Nanobody variants against Runella DinB

The target is the damage-inducible protein DinB from Runella: MKAHHIRLLQYEYWANSRIIEALEKLDNPPERAVLLTSHILNAQMVWFTRIANDHLVVGIWDLLPVSWLKETSDHSYQKWESYVRDLDEVEFNKIIKYQNTKGEYFETPLGEILTHLSHHAAYHRGQIIDALKPVLHPLPTTDYILWLRE

The starting binder is a nanobody, numbered sequentially along the chain: QVQLQESGGGLVQPGGSLRLSCAASGFTFRYYLMSWVRQAPEKGLEWVSTIFPVDGKAYYKDSVKGRFTVSRDNAKNTLYLQMNSLKPEDAAQYYCARTYFVGPGGRDPKIDLRGQGTQVTVSS

Folding the sequences together gives this model.
């Protein structure tokens, strides 16, 4: 369902933007927090290359400089939102064939890939918040329900 | 076939204008960040401008701000660079580039596809 996935993408962008703003405020942000934030964004790019049949190789665990995170997030969001808006409703059931980083072959419905992007990011944002606890107060709030209330 | 094809280069006098075009094919142009980069003889690639796919936010190298305007037509799969008030130091081979990451303010694009380029020559 297109409207639902567009809302999820908007939430992900909002939540990641709050994390990135928090990292930008720190003189020496924990490397683990930066790495996990980089990983969320790199994973979005990797999944897009799989569905677009791009030949781009993105290092899914590459560390991005903090100063790059905002523009990378903006680009990923604009790319994904534009793609999902172009889809017909039946295309969310389309099977995507892809290989993982070990070269193993998989098939997954497009709608499940989009859902995975949200769950994957939420999982890692929990780890990022934990890494920020020693150095940042107050911590950014990224809960989906808080985004809905705003 | 994924391709970028630049055109519109040529010879102009200092202070003149050119409009470069870049036709994209084989991929869905409107999804991608696009950049212009240039290369003078025996020099590396130099970033000129970057434009975002949806909101059209554009960034420029400081030395071209106010003189160059990047634009895109997503319906025609075409990227443009309007170059006004050209200077001898702007002479270069200009490349259209599909970009997957950028640094702060759109600088230092990471490029996964570029065309063959179009030559811009500025001389009296």
């Amino acid at each position: 369902m297109k409207a639902h996935h567009i809302r999820l993408l908007q939430y992900e962008y909002w939540a990641n933007s709050r994390i990135i703003e928090a990292l930008e405020k720190l003189d020496n942000p924990p490397e683990r927090a930066v790495l996990l934030t980089s990983h969320i964004l790199n994973a979005q790019m990797v999944w897009f290359t799989r569905i677009a049949n791009d030949h781009l190789v993105v290092g899914i665990w590459d560390l991005l400089p903090v100063s790059w995170l905002k523009e990378t997030s903006d680009h990923s969001y604009q790319k994904w939102e534009s793609y999902v808006r172009d889809l017909d409703e039946v295309e969310f059931n389309k099977i995507i064939k892809y290989q993982n980083t070990k070269g193993e072959y998989f098939e997954t419905p497009l709608g499940e890939i989009l859902t995975h992007l949200s769950h994957h990011a939420a999982y890692h944002r929990g780890q990022i918040i934990d890494a920020l606890k020693p150095v940042l107060h107050p911590l950014p709030t990224t809960d989906y329900i808080l985004w809905l209330r705003e | 076939q994924v391709q970028l094809q630049e055109s519109g280069g040529g010879l102009v006098q200092p202070g003149g204008s050119l409009r470069l075009s870049c036709a994209a094919s084989g991929f869905t142009f409107r999804y991608y960040l696009m950049s212009w980069v240039r290369q003078a003889p025996e020099k590396g690639l130099e970033w000129v401008s970057t434009i975002f796919p949806v909101d059209g936010k554009a960034y420029y190298k400081d030395s071209v701000k106010g003189r160059f305007t990047v634009s895109r037509d997503n319906a025609k799969n075409t990227l443009y660079l309007q170059m006004n008030s050209l200077k001898p130091e702007d002479a270069a081979q200009y490349y259209c580039a599909r970009t997957y990451f950028v640094g702060p303010g759109g600088r230092d694009p990471k490029i996964d596809l570029r065309g063959q380029g179009t030559q811009v020559t500025v001389s009296s």

All structures and outcomes here come from computation, not from experiment.

Round 1 tries Pro104Leu, which is predicted to reduce affinity greatly. In the parent, the best design so far, this CDR3 proline rests against the target's helical Ser67 and Trp68. With leucine, no reliable binding arrangement emerges. Proline restricts the backbone as well as supplying a compact nonpolar surface, so the loop may depend on it for shape. The parent stays.

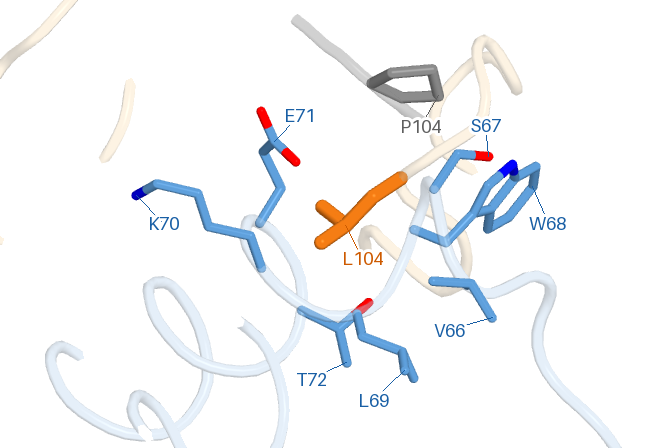
Pro104Leu overlaid on the parent's pose, with the old side chain gray, the new one orange and target residues, including Ser67 and Trp68, blue. Dashes in these pictures mark polar contacts in a single prediction; the text goes by what most predictions agree on, which may be fewer bonds.

In round 2, the binder bearing Leu33Ser and Phe52Leu is predicted to fall far short of the parent. Leu33 in CDR1 meets the target's His75, while Phe52 in CDR2 covers Glu71, Asp74, His75 and Gln78 along the same target helix. Both replacements are smaller and may leave that surface poorly covered, though their effects cannot be separated. Neither is kept.

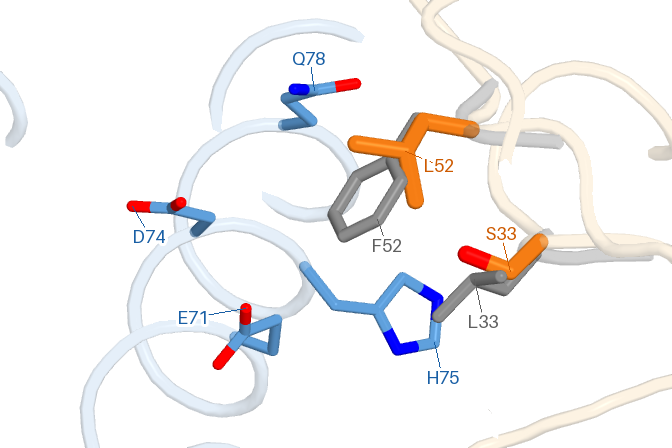
Leu33Ser and Phe52Leu overlaid on the parent's pose, beside target Glu71, Asp74, His75 and Gln78.

The bottom line on round 3, Gly105Asn with Asp108Met, is much poorer predicted binding. In the parent's CDR3, Gly105 makes a backbone hydrogen bond with target Glu71, and Asp108 only grazes target Trp68. Glycine permits turns that other residues find costly, so replacing it could disturb that bond, but the methionine may also contribute. Both changes are dropped.

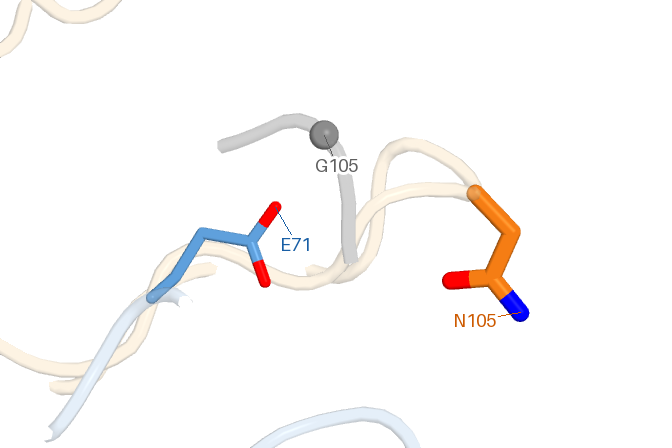
Gly105Asn overlaid on the parent's pose, beside target Glu71.

Round 4 models Tyr32His, and it appears to enhance binding. The CDR1 tyrosine hydrogen-bonds to Asp54 in a target loop and leans on target Lys79. The smaller histidine, also able to donate a hydrogen bond, keeps the link to Asp54 and gives up Lys79. Next door, binder Tyr31 leaves target Asp86, settles against Lys79 and gains a backbone hydrogen bond with target His75. Binder Tyr100 shifts from target Leu56 to Val57. The benefit may therefore come from letting the surrounding residues seat better. This variant becomes the parent.

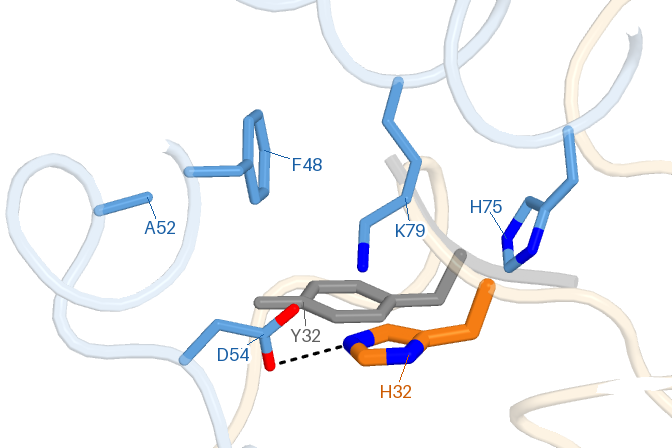
Tyr32His with target Phe48, Ala52, Asp54, His75 and Lys79.

When you put Phe52Tyr into the binder in round 5, predicted affinity falls steeply. The parent's ring lies across target Glu71, Asp74, His75 and Gln78, and the variant cannot be placed with confidence. Those polar neighbors might seem to welcome a hydroxyl, but a ring can rest on their carbon atoms without leaving room or a bonding partner at its tip. That may be the case here, and phenylalanine stays.

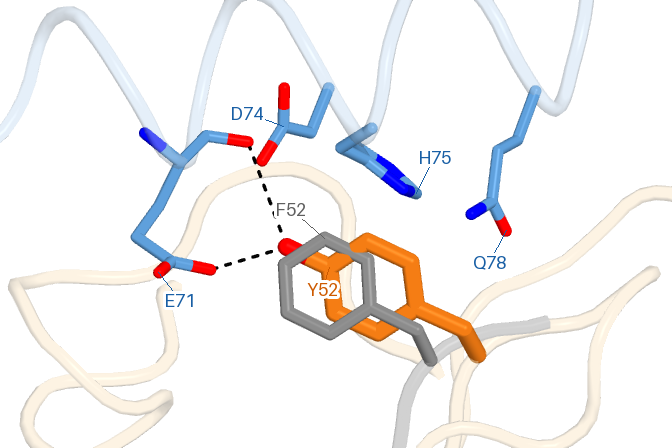
Phe52Tyr with target Glu71, Asp74, His75 and Gln78.

Round 6 assesses Tyr31Arg with Asp55Ser, and the computed verdict is strongly detrimental. Binder Tyr31 nestles among the target's Phe48, Lys79, Ser82 and Tyr83, while Asp55 in CDR2 hydrogen-bonds to target Gln78. Arginine would bring positive charge into a partly aromatic site beside a lysine, and serine may not reach the glutamine. Either could explain the loss, and the pair is discarded.

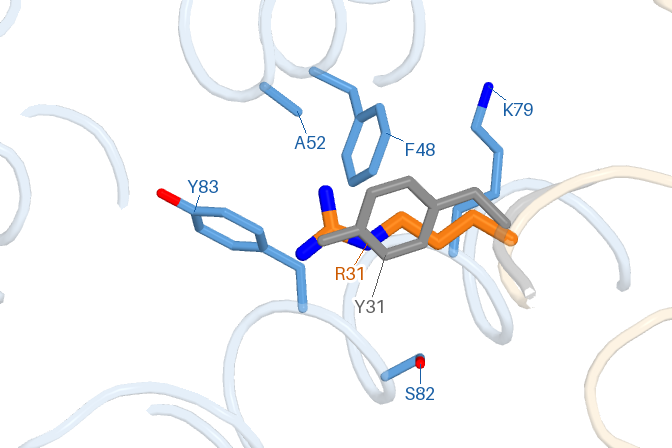
Tyr31Arg overlaid on the parent's pose, among target Phe48, Lys79, Ser82 and Tyr83.

Round 7 combines Phe52Asp and Phe101Gln, a pair predicted to be sharply affinity-reducing. Phe101 in CDR3 occupies a largely hydrophobic patch formed by target Val58, Leu64, Trp68 and Thr72, where a polar amide is probably a poor substitute. Aspartate at binder position 52 removes the ring and would put negative charge near target Glu71 and Asp74. Both are plausible liabilities, and the parent stands.

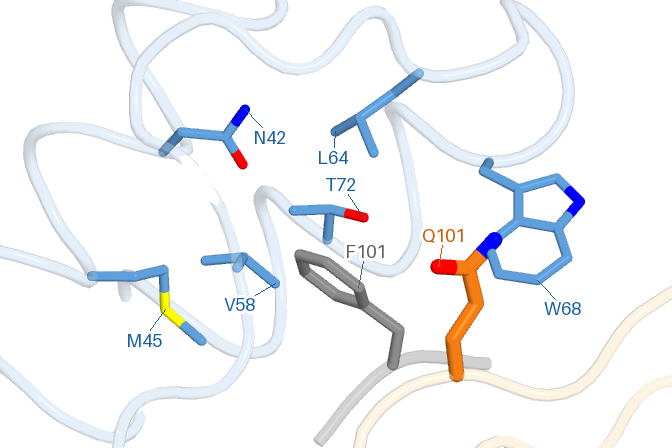
Phe101Gln overlaid on the parent's pose, among target Met45, Val58, Leu64, Trp68 and Thr72.

In round 8, the binder carrying Asp112Phe is expected to underperform the parent by a wide margin. This CDR3 aspartate lies against the target's loop residues His55 and Val57. A nearby valine does not guarantee space for a large hydrophobic group: the ring may crowd the loop, or the lost carboxylate may help organize CDR3. No dependable model of the complex settles the matter, and aspartate remains.

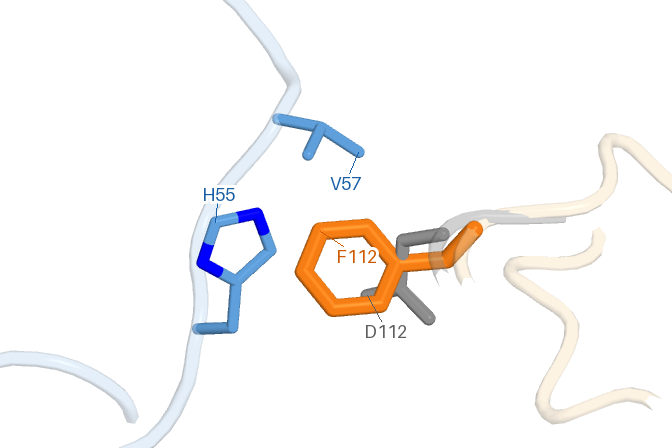
Asp112Phe overlaid on the parent's pose, beside target His55 and Val57.

For Leu33Val with Arg107Glu in round 9, the upshot is far weaker predicted binding. Binder Leu33 touches target His75, which the shorter, beta-branched valine may struggle to reach. Arg107 in CDR3 has no consistent partner on the target, so the contacts cannot tell us what its charge reversal does. Neither change goes forward.

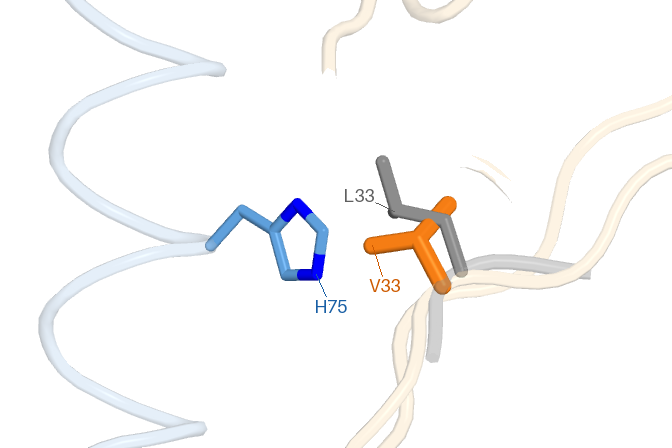
Leu33Val with target His75.

Round 10 models Asp108Asn and Asp112Gly, which together appear to impair binding severely. In the current parent's CDR3, Asp108 sits against target Trp68, and Asp112 against target His55 and Val57. Asparagine preserves size while removing charge, whereas glycine removes the side chain and frees the backbone. A less well-defined loop is one possible result. Both aspartates are retained.

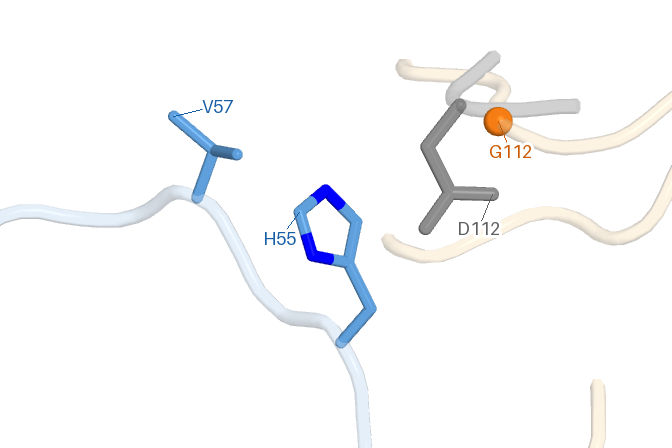
Asp112Gly with target His55 and Val57.

Put Val102Trp and Gly103Phe into the binder, as round 11 does, and computed affinity drops sharply. Binder Val102 contacts target Glu71, and Gly103 just brushes target Trp68 and Glu71. Light contact need not mean an empty pocket. Adjacent bulky rings could overfill the space where CDR3 passes the helix, or distort the turn itself. The parent is unchanged.

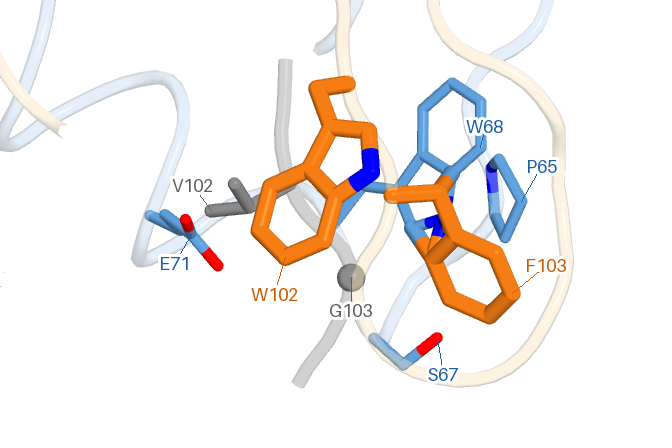
Val102Trp and Gly103Phe with target Pro65, Ser67, Trp68 and Glu71.

Round 12 evaluates Arg30Tyr with Asp55Gly, and the verdict is a large predicted loss. Arg30 in CDR1 forms a salt bridge with target Asp86 and a hydrogen bond with target Ser82. Tyrosine cannot supply the positive charge, and glycine at binder position 55 has no side chain to offer target Gln78. The loss of either polar link could matter, and the pair is set aside.

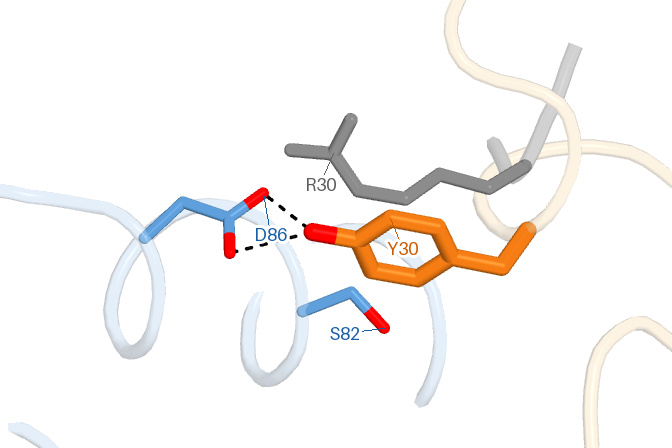
Arg30Tyr with target Ser82 and Asp86.

Round 13 pairs Lys57Trp with Tyr100Phe, and the prediction is greatly reduced affinity. Lys57 in CDR2 makes no lasting contact, while Tyr100 in CDR3 lies on the target's loop residues Val57 and Val58. Phenylalanine ought to preserve that nonpolar packing, so the contacts offer no clear explanation. The added tryptophan bulk and the missing hydroxyl both remain suspects, and neither change is adopted.

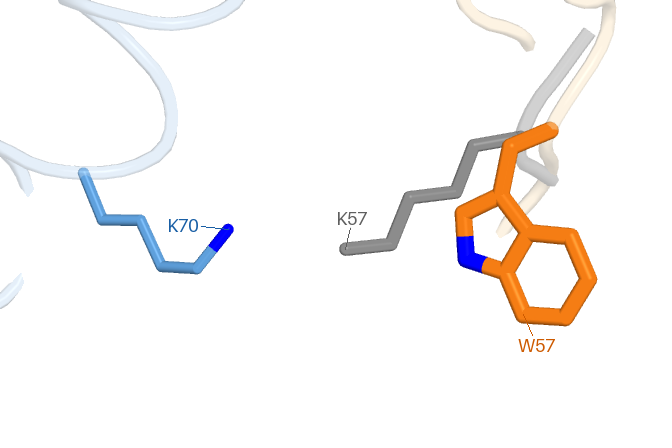
Lys57Trp overlaid on the parent's pose, beside target Lys70.

In round 14, the binder bearing Thr99Asn and Phe101Leu is predicted to outperform the parent. In CDR3, position 99 only skims target His75, both before and after. Leu101 keeps the phenylalanine's contacts with target Val58, Trp68 and Thr72, and trades target Leu64 for Met45. A branched aliphatic side chain may fit this hydrophobic patch better than a flat ring, while keeping the nonpolar character that glutamine lacks in round 7. Neither change is tested alone, however, so the credit belongs to the pair. Both join His32 in the new parent.

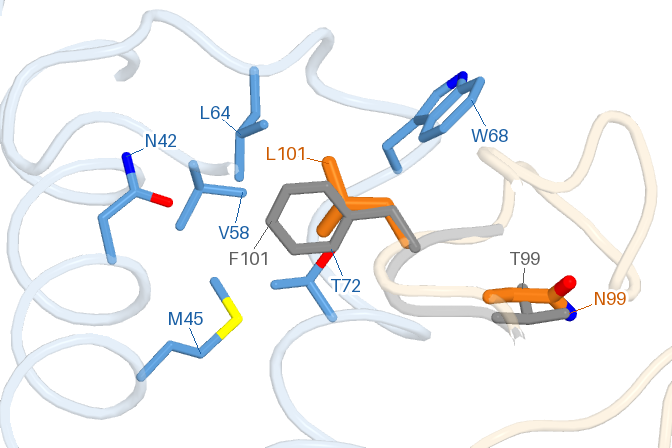
Thr99Asn and Phe101Leu with target Met45, Val58, Leu64, Trp68 and Thr72.

The bottom line on Tyr100Asn with Gly103Asn, in round 15, is much poorer modeled binding. A small polar amide at binder position 100 is unlikely to cover target Val57 and Val58 as the ring does. Binder Gly103 passes lightly over target Ser67, Trp68 and Glu71, and a side chain there may be unwelcome, which would also fit round 11. The parent is kept.

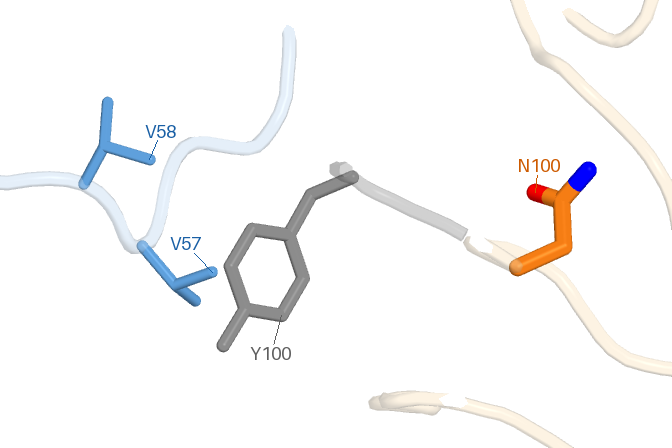
Tyr100Asn overlaid on the parent's pose, beside target Val57 and Val58.

Round 16 models Asp55Thr with Tyr100Phe, and the combination appears to weaken binding greatly. One change alters the binder's hydrogen-bonding partner for target Gln78, and the other strips the hydroxyl from the ring lying on target Val57 and Val58. Tyr100Phe also features in round 13, but it has a companion each time, so its own effect is unresolved. Both changes are rejected.

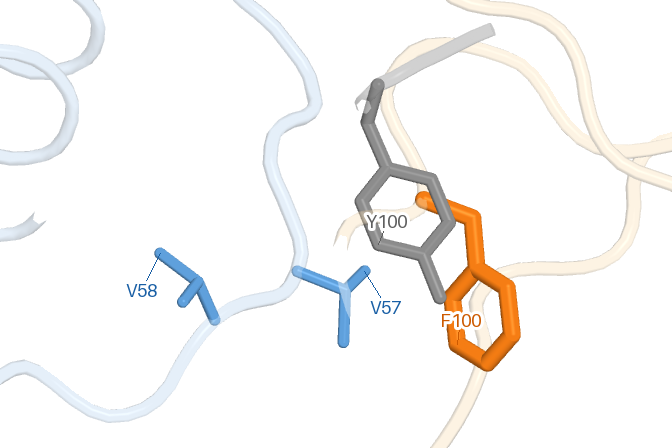
Tyr100Phe with target Val57 and Val58.

When Asp55Thr goes into the binder alone in round 17, predicted affinity falls a long way. Threonine can form hydrogen bonds, but it is neutral, branched and shorter in reach, and probably cannot meet target Gln78 as aspartate does. This change would suffice to explain round 16, which therefore says little about the binder's Tyr100 hydroxyl. It also makes the loss of Asp55 a credible contributor in rounds 6 and 12. Aspartate stays.

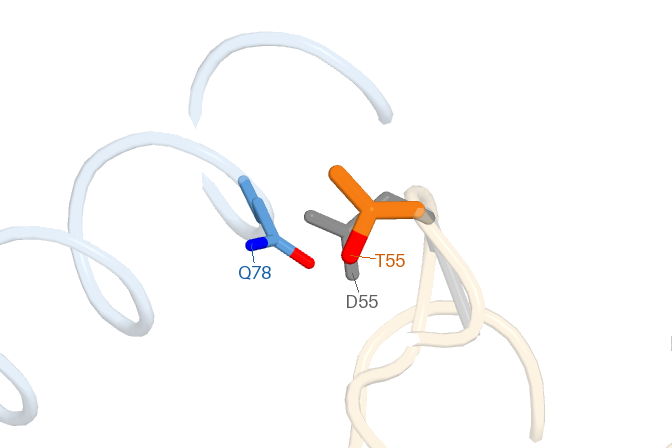
Asp55Thr with target Gln78.

Round 18 tests Pro53Tyr, and the computed verdict is heavily detrimental. This CDR2 proline fits against target His75 and Gln78, between binder Phe52 and Val54, which also engage Gln78. Tyrosine adds bulk and removes a backbone constraint, so it may dislodge this whole stretch from the helix. The variant has no trustworthy bound arrangement and is not kept.

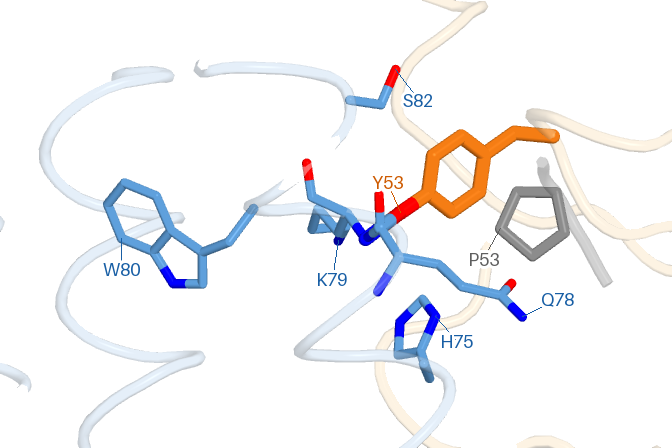
Pro53Tyr overlaid on the parent's pose, near target His75, Gln78, Lys79 and Ser82.

The best design overall is the one from round 14, carrying Tyr32His, Thr99Asn and Phe101Leu. It is predicted to bind far better than the starting nanobody, with moderate confidence in the modeled interface.

Its sequence is: QVQLQESGGGLVQPGGSLRLSCAASGFTFRYHLMSWVRQAPEKGLEWVSTIFPVDGKAYYKDSVKGRFTVSRDNAKNTLYLQMNSLKPEDAAQYYCARNYLVGPGGRDPKIDLRGQGTQVTVSS

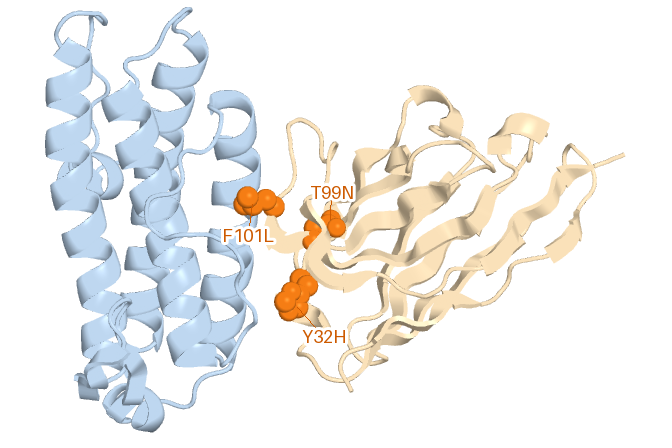
The whole final complex, with the target pale blue, the binder pale orange and the side chains from Tyr32His, Thr99Asn and Phe101Leu as orange spheres.

Against this target, the predictions favor a binder that closely follows the helix bearing Glu71, His75 and Gln78. In CDR2 that means a ring without a hydroxyl at Phe52, a compact, rigid Pro53 and a carboxylate at Asp55 for target Gln78, each supported by a single change. In CDR1 they favor histidine over tyrosine at position 32, facing target Asp54. The best design also keeps a positive Arg30 for target Asp86, an aromatic Tyr31 near target Phe48 and Tyr83, and a nonpolar Leu33 on target His75, although these are tested only in paired changes.

In CDR3, the predictions favor hydrophobic Leu101, accompanied by Asn99, with the leucine in the patch formed by target Met45, Val58, Trp68 and Thr72. They also favor Pro104 against target Trp68 and, on the weaker evidence of paired changes, Tyr100 over the target's loop valines and glycines at 103 and 105. Aspartate is preferred to phenylalanine at binder position 112, even though it is not among the final design's main contacts.

The predictions argue against adding bulk to the CDR2 and CDR3 turns, putting polar groups where nonpolar side chains pack, and giving up the polar links to target Gln78 and Asp86. Even modest changes deserve caution along the target helix, where Phe52Tyr and Asp55Thr each bring a large predicted loss.